The target was an N-acetyltransferase domain-containing protein from Leifsonia, possibly a single domain of it, and the starting design was a 124-residue nanobody.

Target: MSETTIRRNDEGGRYELSIDGEIAGYADFRQQPGSIIVTHTQTLRDFKGHGVATRLTEWMLADARDRGERVVPKCPFLVEYLETHHQFDDIIDRG

Starting design: EVQLVESGGGLVQPGGSLRLSCAASGRITNIYEMGWYRQAPGKGRELVAGINLIVGSAGYADSVKGRFTISRDNAKNTLYLQMNSLRPEDTAVYYCAFILASKEENILRLYFYWGQGTLVTVSS

Structure prediction before any mutation:
């Protein structure tokens, strides 16, 4: 059984995805009142399946919604994801 | 402690159909995703179709869109893959996966459980 973890690192300003204890990807954000600006997404290692970047993005959006935060999408991967996935449109602040 | 058993594979002619089943048993709680993956000889394991229960969406690889349909029976903890218009390039071992989640305030943990695989051969 492999273990994937996704966590929000508030001190580092990023969401981190780890596979078996190793960082595989992250999404950087800047904290604003009531929102986060997602500025960069990096995949250090891909794993077949839903992919590191996709899982990271989906959890980040779900977590932001749970926290009552809006998301300002400034990284290319997230902008592209939102063009084809609309389930999070209620929390997206395009500016 | 989750056990997955795939069935429904076999030999079929091009243009034919198969229905794969994945029966899950054991303690099945907090399902994050369920999916079908395949691995052709000499290739890596790739996602074919998946259901993400957190975001509420089903997704398909481009190569199977319009031909394959993923579905589930909640009462039986059973995942299905209906495969229509089969092609020789669909030949692979098909694996079922259940991904269970454990969530804390700032962290999500995902645990992957795999079945043994079922062979699908599409040939004249």
């Amino acid at each position: 059984m492999s273990e994937t973890t996704i966590r929000r690192n508030d001190e580092g300003g990023r969401y981190e995805l780890s596979i078996d204890g190793e960082i595989a990807g992250y999404a950087d954000f800047r904290q604003q009142p009531g929102s986060i600006i997602v500025t960069h997404t990096q995949t250090l290692r891909d794993f077949k399946g839903h992919g590191v970047a996709t899982r990271l993005t989906e959890w980040m959006l779900a977590d932001a919604r749970d926290r009552g935060e809006r998301v300002v999408p400034k990284c290319p991967f997230l902008v592209e994801y939102l063009e084809t996935h609309h389930q999070f449109d209620d929390i997206i602040d395009r500016g | 402690e989750v056990q997955l058993v795939e069935s429904g594979g076999g030999l079929v002619q091009p243009g034919g159909s198969l229905r794969l089943s994945c029966a899950a048993s054991g303690r099945i709680t907090n399902i994050y995703e369920m999916g079908w993956y395949r691995q052709a000889p000499g290739k890596g394991r790739e996602l074919v179709a998946g259901i993400n229960l957190i975001v509420g969406s089903a997704g398909y690889a481009d190569s199977v869109k319009g031909r394959f349909t993923i579905s589930r029976d909640n009462a039986k903890n059973t995942l299905y893959l209906q495969m229509n218009s089969l092609r020789p390039e669909d030949t692979a071992v098909y694996y079922c996966a259940f991904i269970l989640a454990s969530k804390e305030e700032n962290i999500l943990r995902l645990y992957f459980y795999w079945g043994q695989g079922t062979l699908v051969t599409v040939s004249s």

All structures and binding effects described here were computed rather than measured. Residues are numbered sequentially along each chain, not by an antibody scheme.

The nanobody's CDR3 lay along the target's N-terminal strand, with Asn106, Leu108 and Leu110 making backbone hydrogen bonds to target Arg8, Ile6 and Thr4. On the neighboring helix, binder Glu33 and Lys103 formed salt bridges with target Arg55 and Asp66, while CDR2 met target Glu58. Each mutant was compared with the template, the best design up to that point.

## Mutant 1

Arg109Lys+Phe112Met altered two CDR3 residues: Arg109 had paired with target Glu3 and packed against Thr5, while Phe112 had grazed the target's N-terminus and Arg55. The mutant was predicted to bind worse. It had no reliable pose, and neither mutation could be blamed individually.

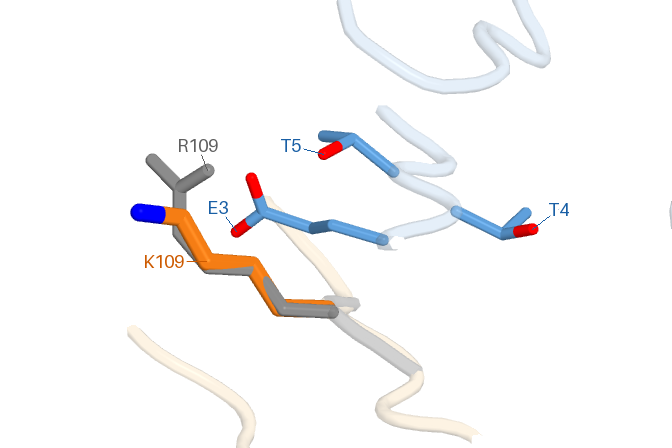
Arg109Lys near target Glu3, Thr4 and Thr5, with the old side chain gray, the new one orange and target residues blue. Here and below, any dashes link polar atoms that lie close in one sampled model; the text counts only contacts that most of the models share.

## Mutant 2

In Glu105Pro+Ile107Thr, the CDR3 glutamate had lacked stable contacts and the isoleucine had rested on target Thr5. The pair gave a predicted gain and became the template. Pro105 made no lasting contact and Thr107 only brushed the target. Proline may have stiffened the loop, but the two effects were not separated.

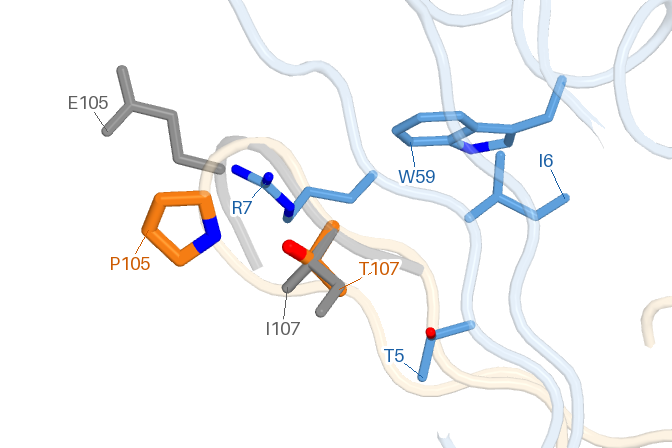
Glu105Pro+Ile107Thr with target Thr5, Ile6, Arg7 and Trp59.

## Mutant 3

Phe112Tyr added a hydroxyl to a ring that now packed against target Arg55. It was expected to reduce affinity. Tyr112 hydrogen-bonded to Arg55 and, through its backbone, to target Ser2, but framework Tyr37 lost its own bond to Arg55, suggesting competition between the tyrosines.

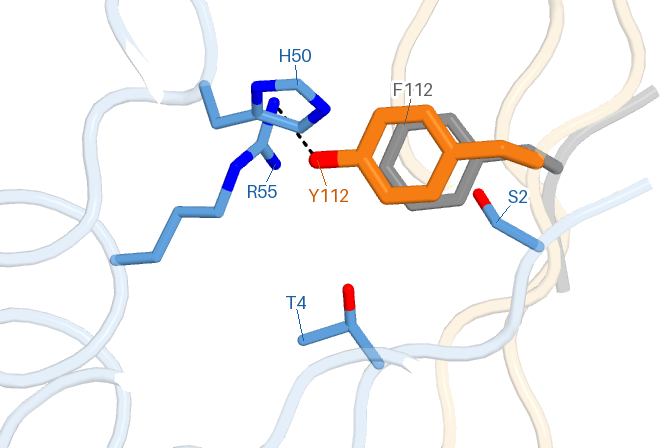
Phe112Tyr with target Ser2, Thr4, His50 and Arg55.

## Mutant 4

Tyr32Glu+Phe112Gly removed two rings, one in CDR1 lightly touching target Arg55 and Trp59, the other lying against Arg55. A large predicted loss followed. No dependable pose emerged; lost aromatic bulk, added charge or a looser backbone could each have contributed.

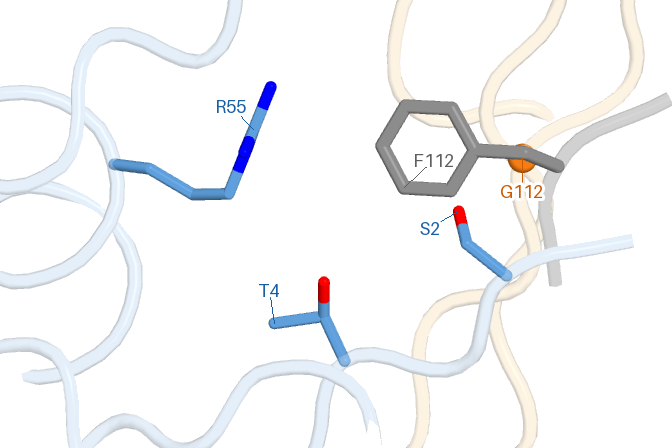
Phe112Gly with target Ser2, Thr4 and Arg55.

## Mutant 5

Ile54Tyr enlarged a CDR2 residue that had only just reached target Ala62. This better predicted binder became the template. Tyr54 packed against target Trp59 and Ala62 and hydrogen-bonded to Asp66, so a ring with a polar tip seemed to suit this partly greasy, partly acidic helix face. Binder Ser57 also gained a bond to target Glu58, and Lys103 settled against target Trp59.

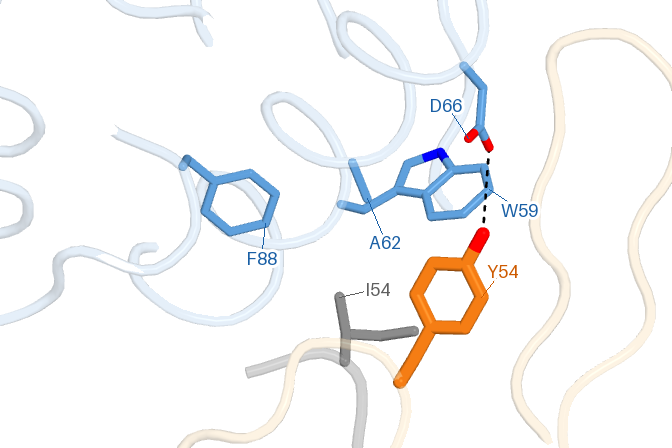
Ile54Tyr with target Trp59, Ala62, Asp66 and Phe88.

## Mutant 6

Phe112Tyr was tested on the new template, where Phe112 only skimmed the target's N-terminus and Arg55. It was predicted to bind worse. Tyr112 bonded to Arg55, but binder Glu33 and Tyr113 stopped packing on target Arg55 and Met1, respectively, suggesting that the hydroxyl disturbed its surroundings.

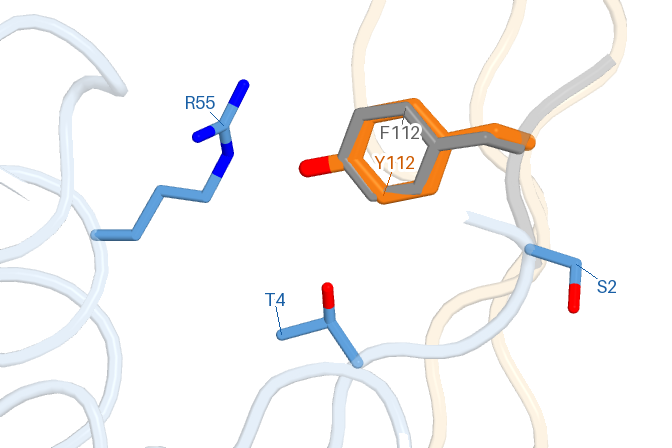
Phe112Tyr beside target Ser2, Thr4 and Arg55.

## Mutant 7

Lys103Glu+Tyr111Thr reversed the charge facing target Asp66 and Trp59 and shortened a residue covering target Met1 and Glu3. Predicted binding was essentially unchanged. Glu103 had no stable partner, and Thr111 retained only Met1. New packing of binder Leu108 on target Ile6 and of Arg109 on target Glu3 may have compensated.

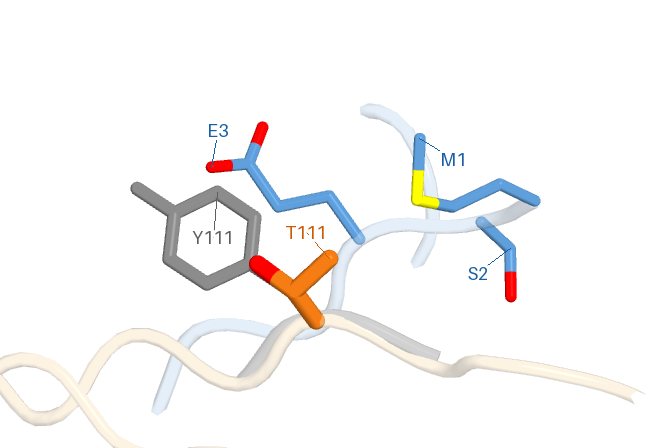
Tyr111Thr with target Met1, Ser2 and Glu3.

## Mutant 8

Ala58Ile+Tyr111Ile replaced a CDR2 alanine that grazed target His85 and the tyrosine over target Met1 and Glu3. There was no clear predicted gain or loss. Ile58 found no steady contact, while Ile111 kept both partners, so a ring appeared unnecessary there.

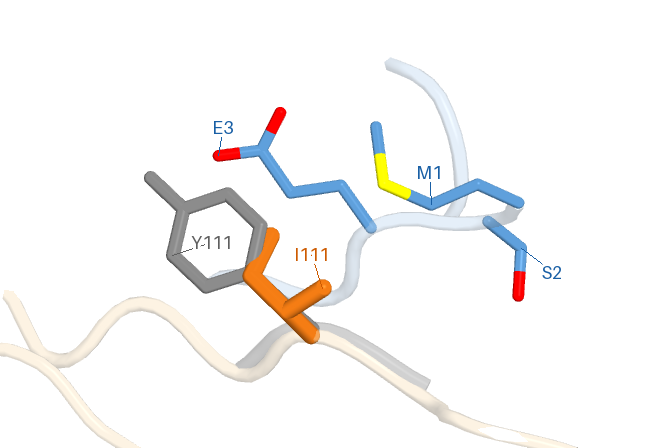
Tyr111Ile with target Met1, Ser2 and Glu3.

## Mutant 9

Ser57Asp+Leu108Phe changed the serine bonded to target Glu58 and the leucine that paired with the backbone of target Ile6 and leaned on Trp59. The mutant was a far poorer predicted binder. It could not be placed reliably; repulsion from Glu58 and crowding at Trp59 were both plausible.

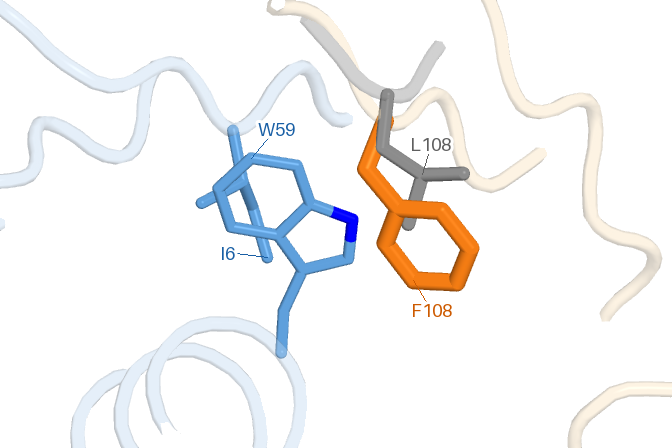
Leu108Phe with target Ile6 and Trp59.

## Mutant 10

Asn106Asp put a charge on a residue hydrogen-bonded to target Arg67 and the Arg8 backbone. Expected affinity stayed about level. Asp106 kept the backbone bond and formed a salt bridge with Arg67, perhaps worth little more than the original bond once the charge had shed water.

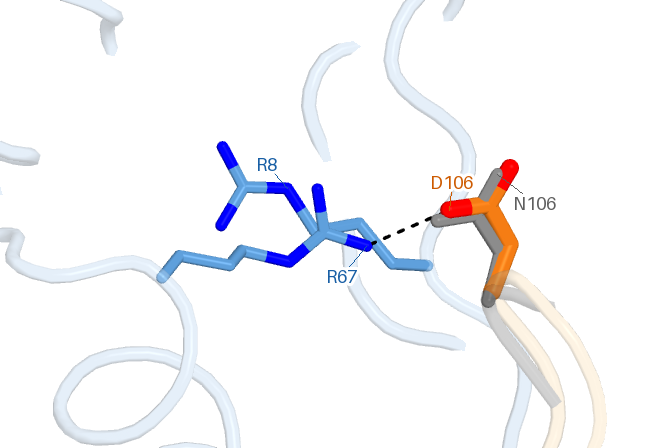
Asn106Asp with target Arg8 and Arg67.

## Mutant 11

In Ser57Tyr+Tyr111Leu, the serine had bonded to target Glu58 and the tyrosine had covered target Met1 and Glu3. The result was a predicted loss. Tyr57 merely packed on Glu58, Leu111 kept only Glu3, and binder Tyr54 lost its bond to target Asp66. Earlier tolerance at position 111 pointed to Tyr57, without isolating it.

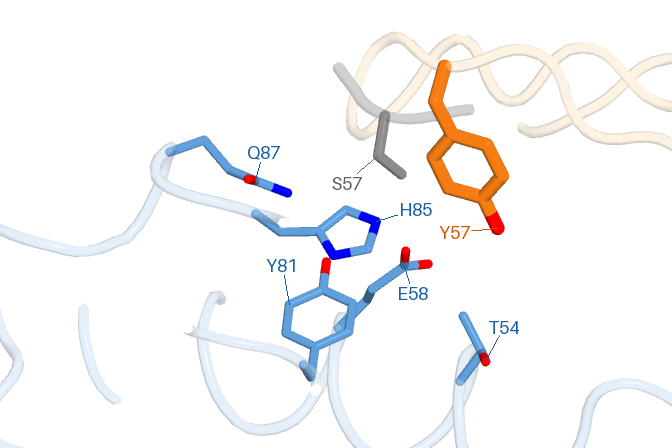
Ser57Tyr with target Glu58, Tyr81, His85 and Gln87.

## Mutant 12

Leu108Phe alone enlarged the residue paired with target Ile6 and resting on Trp59. It was expected to reduce affinity sharply. Again no credible pose was found, probably because the ring did not fit between strand and helix. This could account for mutant 9, leaving the effect of Ser57Asp unknown.

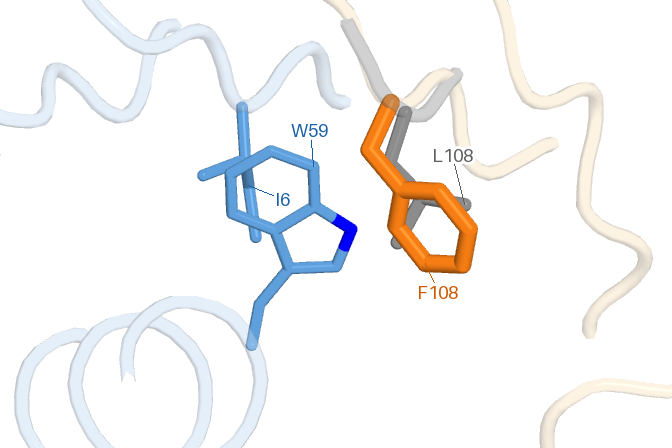
Leu108Phe beside target Ile6 and Trp59.

## Mutant 13

Glu104Ser+Phe112Leu replaced a glutamate without lasting contacts and the phenylalanine skimming the target's N-terminus and Arg55. The mutant was predicted to bind much worse. Ser104 stayed unengaged and Leu112 made a backbone bond to target Ser2. However, binder Glu33 lost packing on target Arg55, and binder Tyr37 and Ser57 lost their bonds to target Arg55 and Glu58, suggesting a weakened hold on the helix.

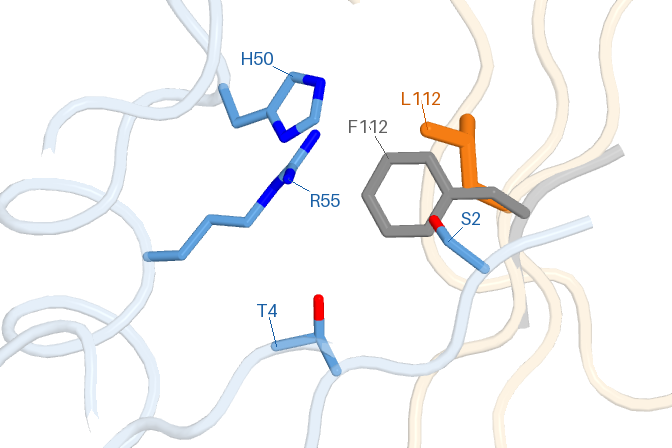
Phe112Leu with target Ser2, Thr4, His50 and Arg55.

## Mutant 14

Tyr111Thr by itself removed the ring lying over target Met1 and Glu3. Predicted affinity hardly moved. Thr111 only brushed target Ser2, while binder Arg109 gained packing on Glu3. The ring's contacts at this chain end apparently mattered little.

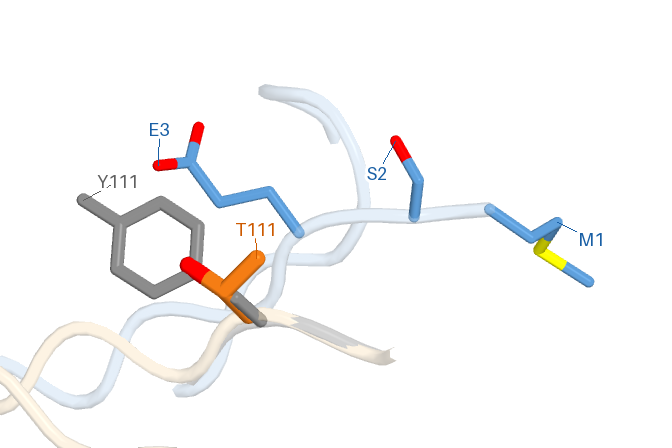
Tyr111Thr beside target Met1, Ser2 and Glu3.

## Mutant 15

Arg109Leu replaced the arginine that paired with target Glu3 and packed against Thr5. The mutant was predicted to bind about as well as the template. Leu109 kept the Thr5 contact, implying that the salt bridge was dispensable.

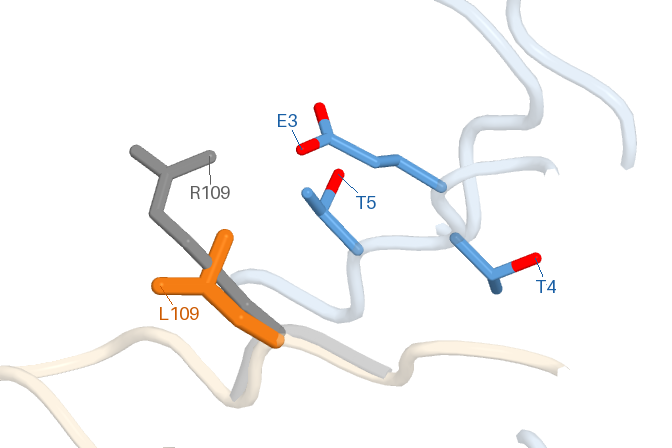
Arg109Leu with target Glu3, Thr4 and Thr5.

## Mutant 16

Tyr54Trp enlarged the ring that sat on target Trp59 and Ala62 and bonded to Asp66. It yielded a poorer predicted binder. Trp54 held no stable contact, and binder Lys103 slipped off target Trp59. The indole was probably too bulky for a site that tyrosine had filled.

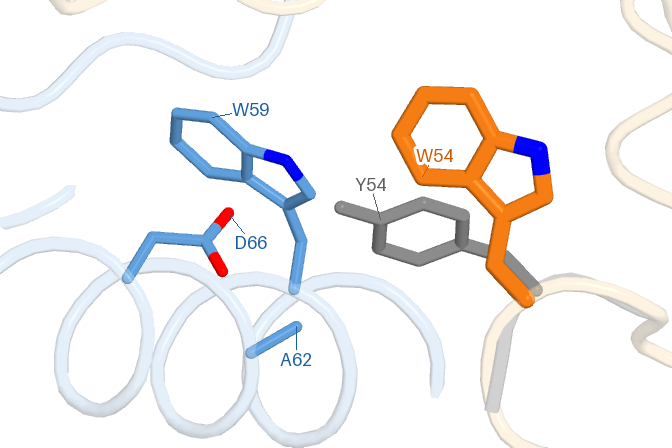
Tyr54Trp with target Trp59, Ala62 and Asp66.

## Mutant 17

Ile31Leu+Asn106Asp changed a CDR1 residue lacking steady contacts and the asparagine bonded to target Arg8 and Arg67. The pair was expected to enhance affinity and became the template. Asp106 kept the Arg8 bond and bridged to Arg67, despite lying near target Asp10. Leu31 stayed unengaged, but binder Tyr32, Thr107 and Leu108 gained packing on target Trp59, Thr5 and Ile6, respectively. Because Asn106Asp alone had been neutral, Leu31 probably helped indirectly, by itself or in combination.

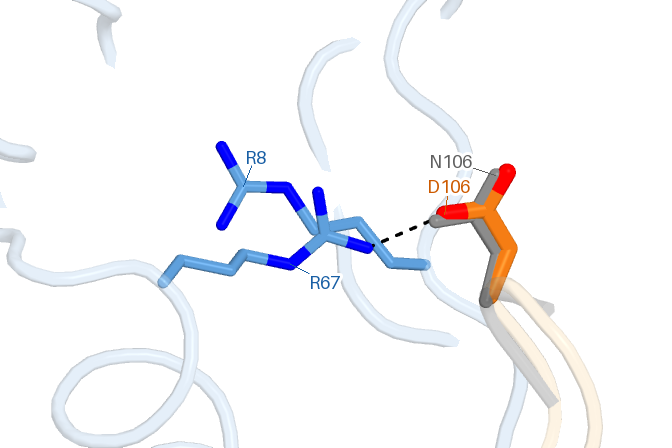
Asn106Asp beside target Arg8 and Arg67.

## Mutant 18

Phe112Tyr was introduced into this template, where Phe112 still lightly touched the target's N-terminus and Arg55. The predicted loss was large. Tyr112 bonded to and packed on Arg55, but binder Tyr32, Val55 and Thr107 lost contacts with target Trp59, Gln87 and Thr5, respectively. Accommodating the hydroxyl may have shifted the whole nanobody.

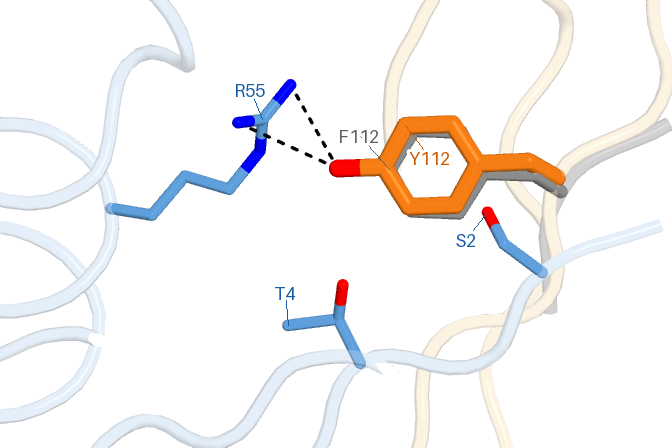
Phe112Tyr near target Ser2, Thr4 and Arg55.

## Mutant 19

Glu104Ser+Phe112Tyr replaced the unengaged glutamate and the phenylalanine grazing the target's N-terminus and Arg55. This mutant was predicted to bind far worse. Ser104 made no stable contact, and Tyr112 again bonded to Arg55, while binder Tyr32, Thr107 and Leu110 lost packing. Given mutant 18, Tyr112 was probably sufficient explanation.

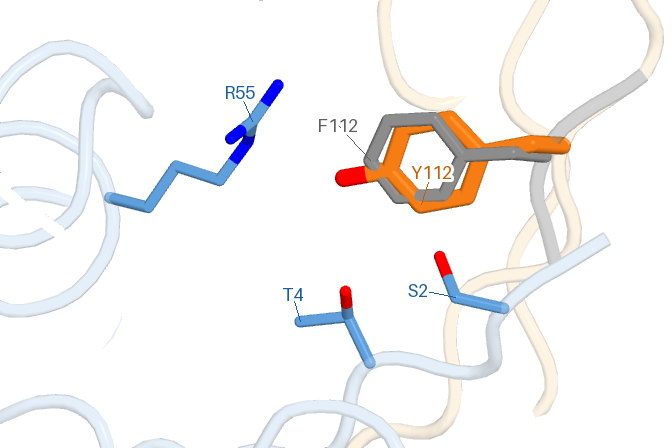
Phe112Tyr alongside target Ser2, Thr4 and Arg55.

## Final design and target preferences

Mutant 17 was the best overall, carrying Ile31Leu+Ile54Tyr+Glu105Pro+Asn106Asp+Ile107Thr. It had a confidently modelled interface and was predicted to bind far better than the starting design.

Final design: EVQLVESGGGLVQPGGSLRLSCAASGRITNLYEMGWYRQAPGKGRELVAGINLYVGSAGYADSVKGRFTISRDNAKNTLYLQMNSLRPEDTAVYYCAFILASKEPDTLRLYFYWGQGTLVTVSS

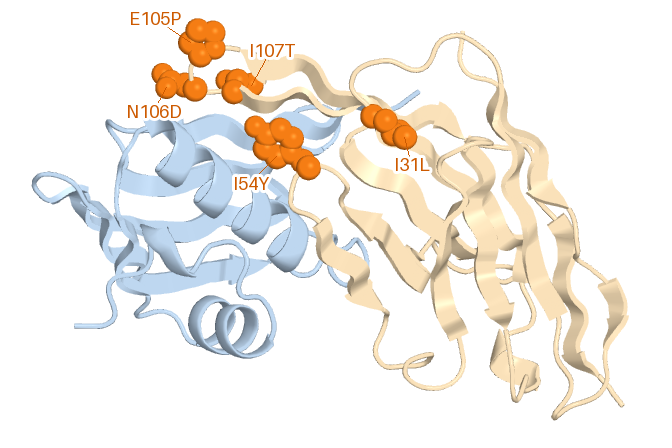
The whole final complex, with the target pale blue, the binder pale orange and side chains differing from the start as orange spheres.

The predictions favored backbone pairing of binder positions 106, 108 and 110 with the target's N-terminal strand, with leucine rather than phenylalanine at 108 and either aspartate or asparagine at 106. On the helix, they preferred tyrosine at binder position 54 to isoleucine or tryptophan, packing on target Trp59 and Ala62; its bond to Asp66 was absent from the final model. Binder Glu33 and Tyr37 held target Arg55, while Asn52 and Ser57 bonded to target Glu58, and a small, neutral hydrogen-bond donor seemed safest at 57.

Binder position 112 was best left as phenylalanine despite its light contacts: every mutant altering it was a poorer predicted binder, even when a hydrogen bond was added. Positions 109 and 111 were more permissive, and the salt bridges from 103 and 109 appeared dispensable. Overall, the predictions favored snug packing around target Trp59 and disfavored oversized rings there or an extra hydroxyl beside target Arg55.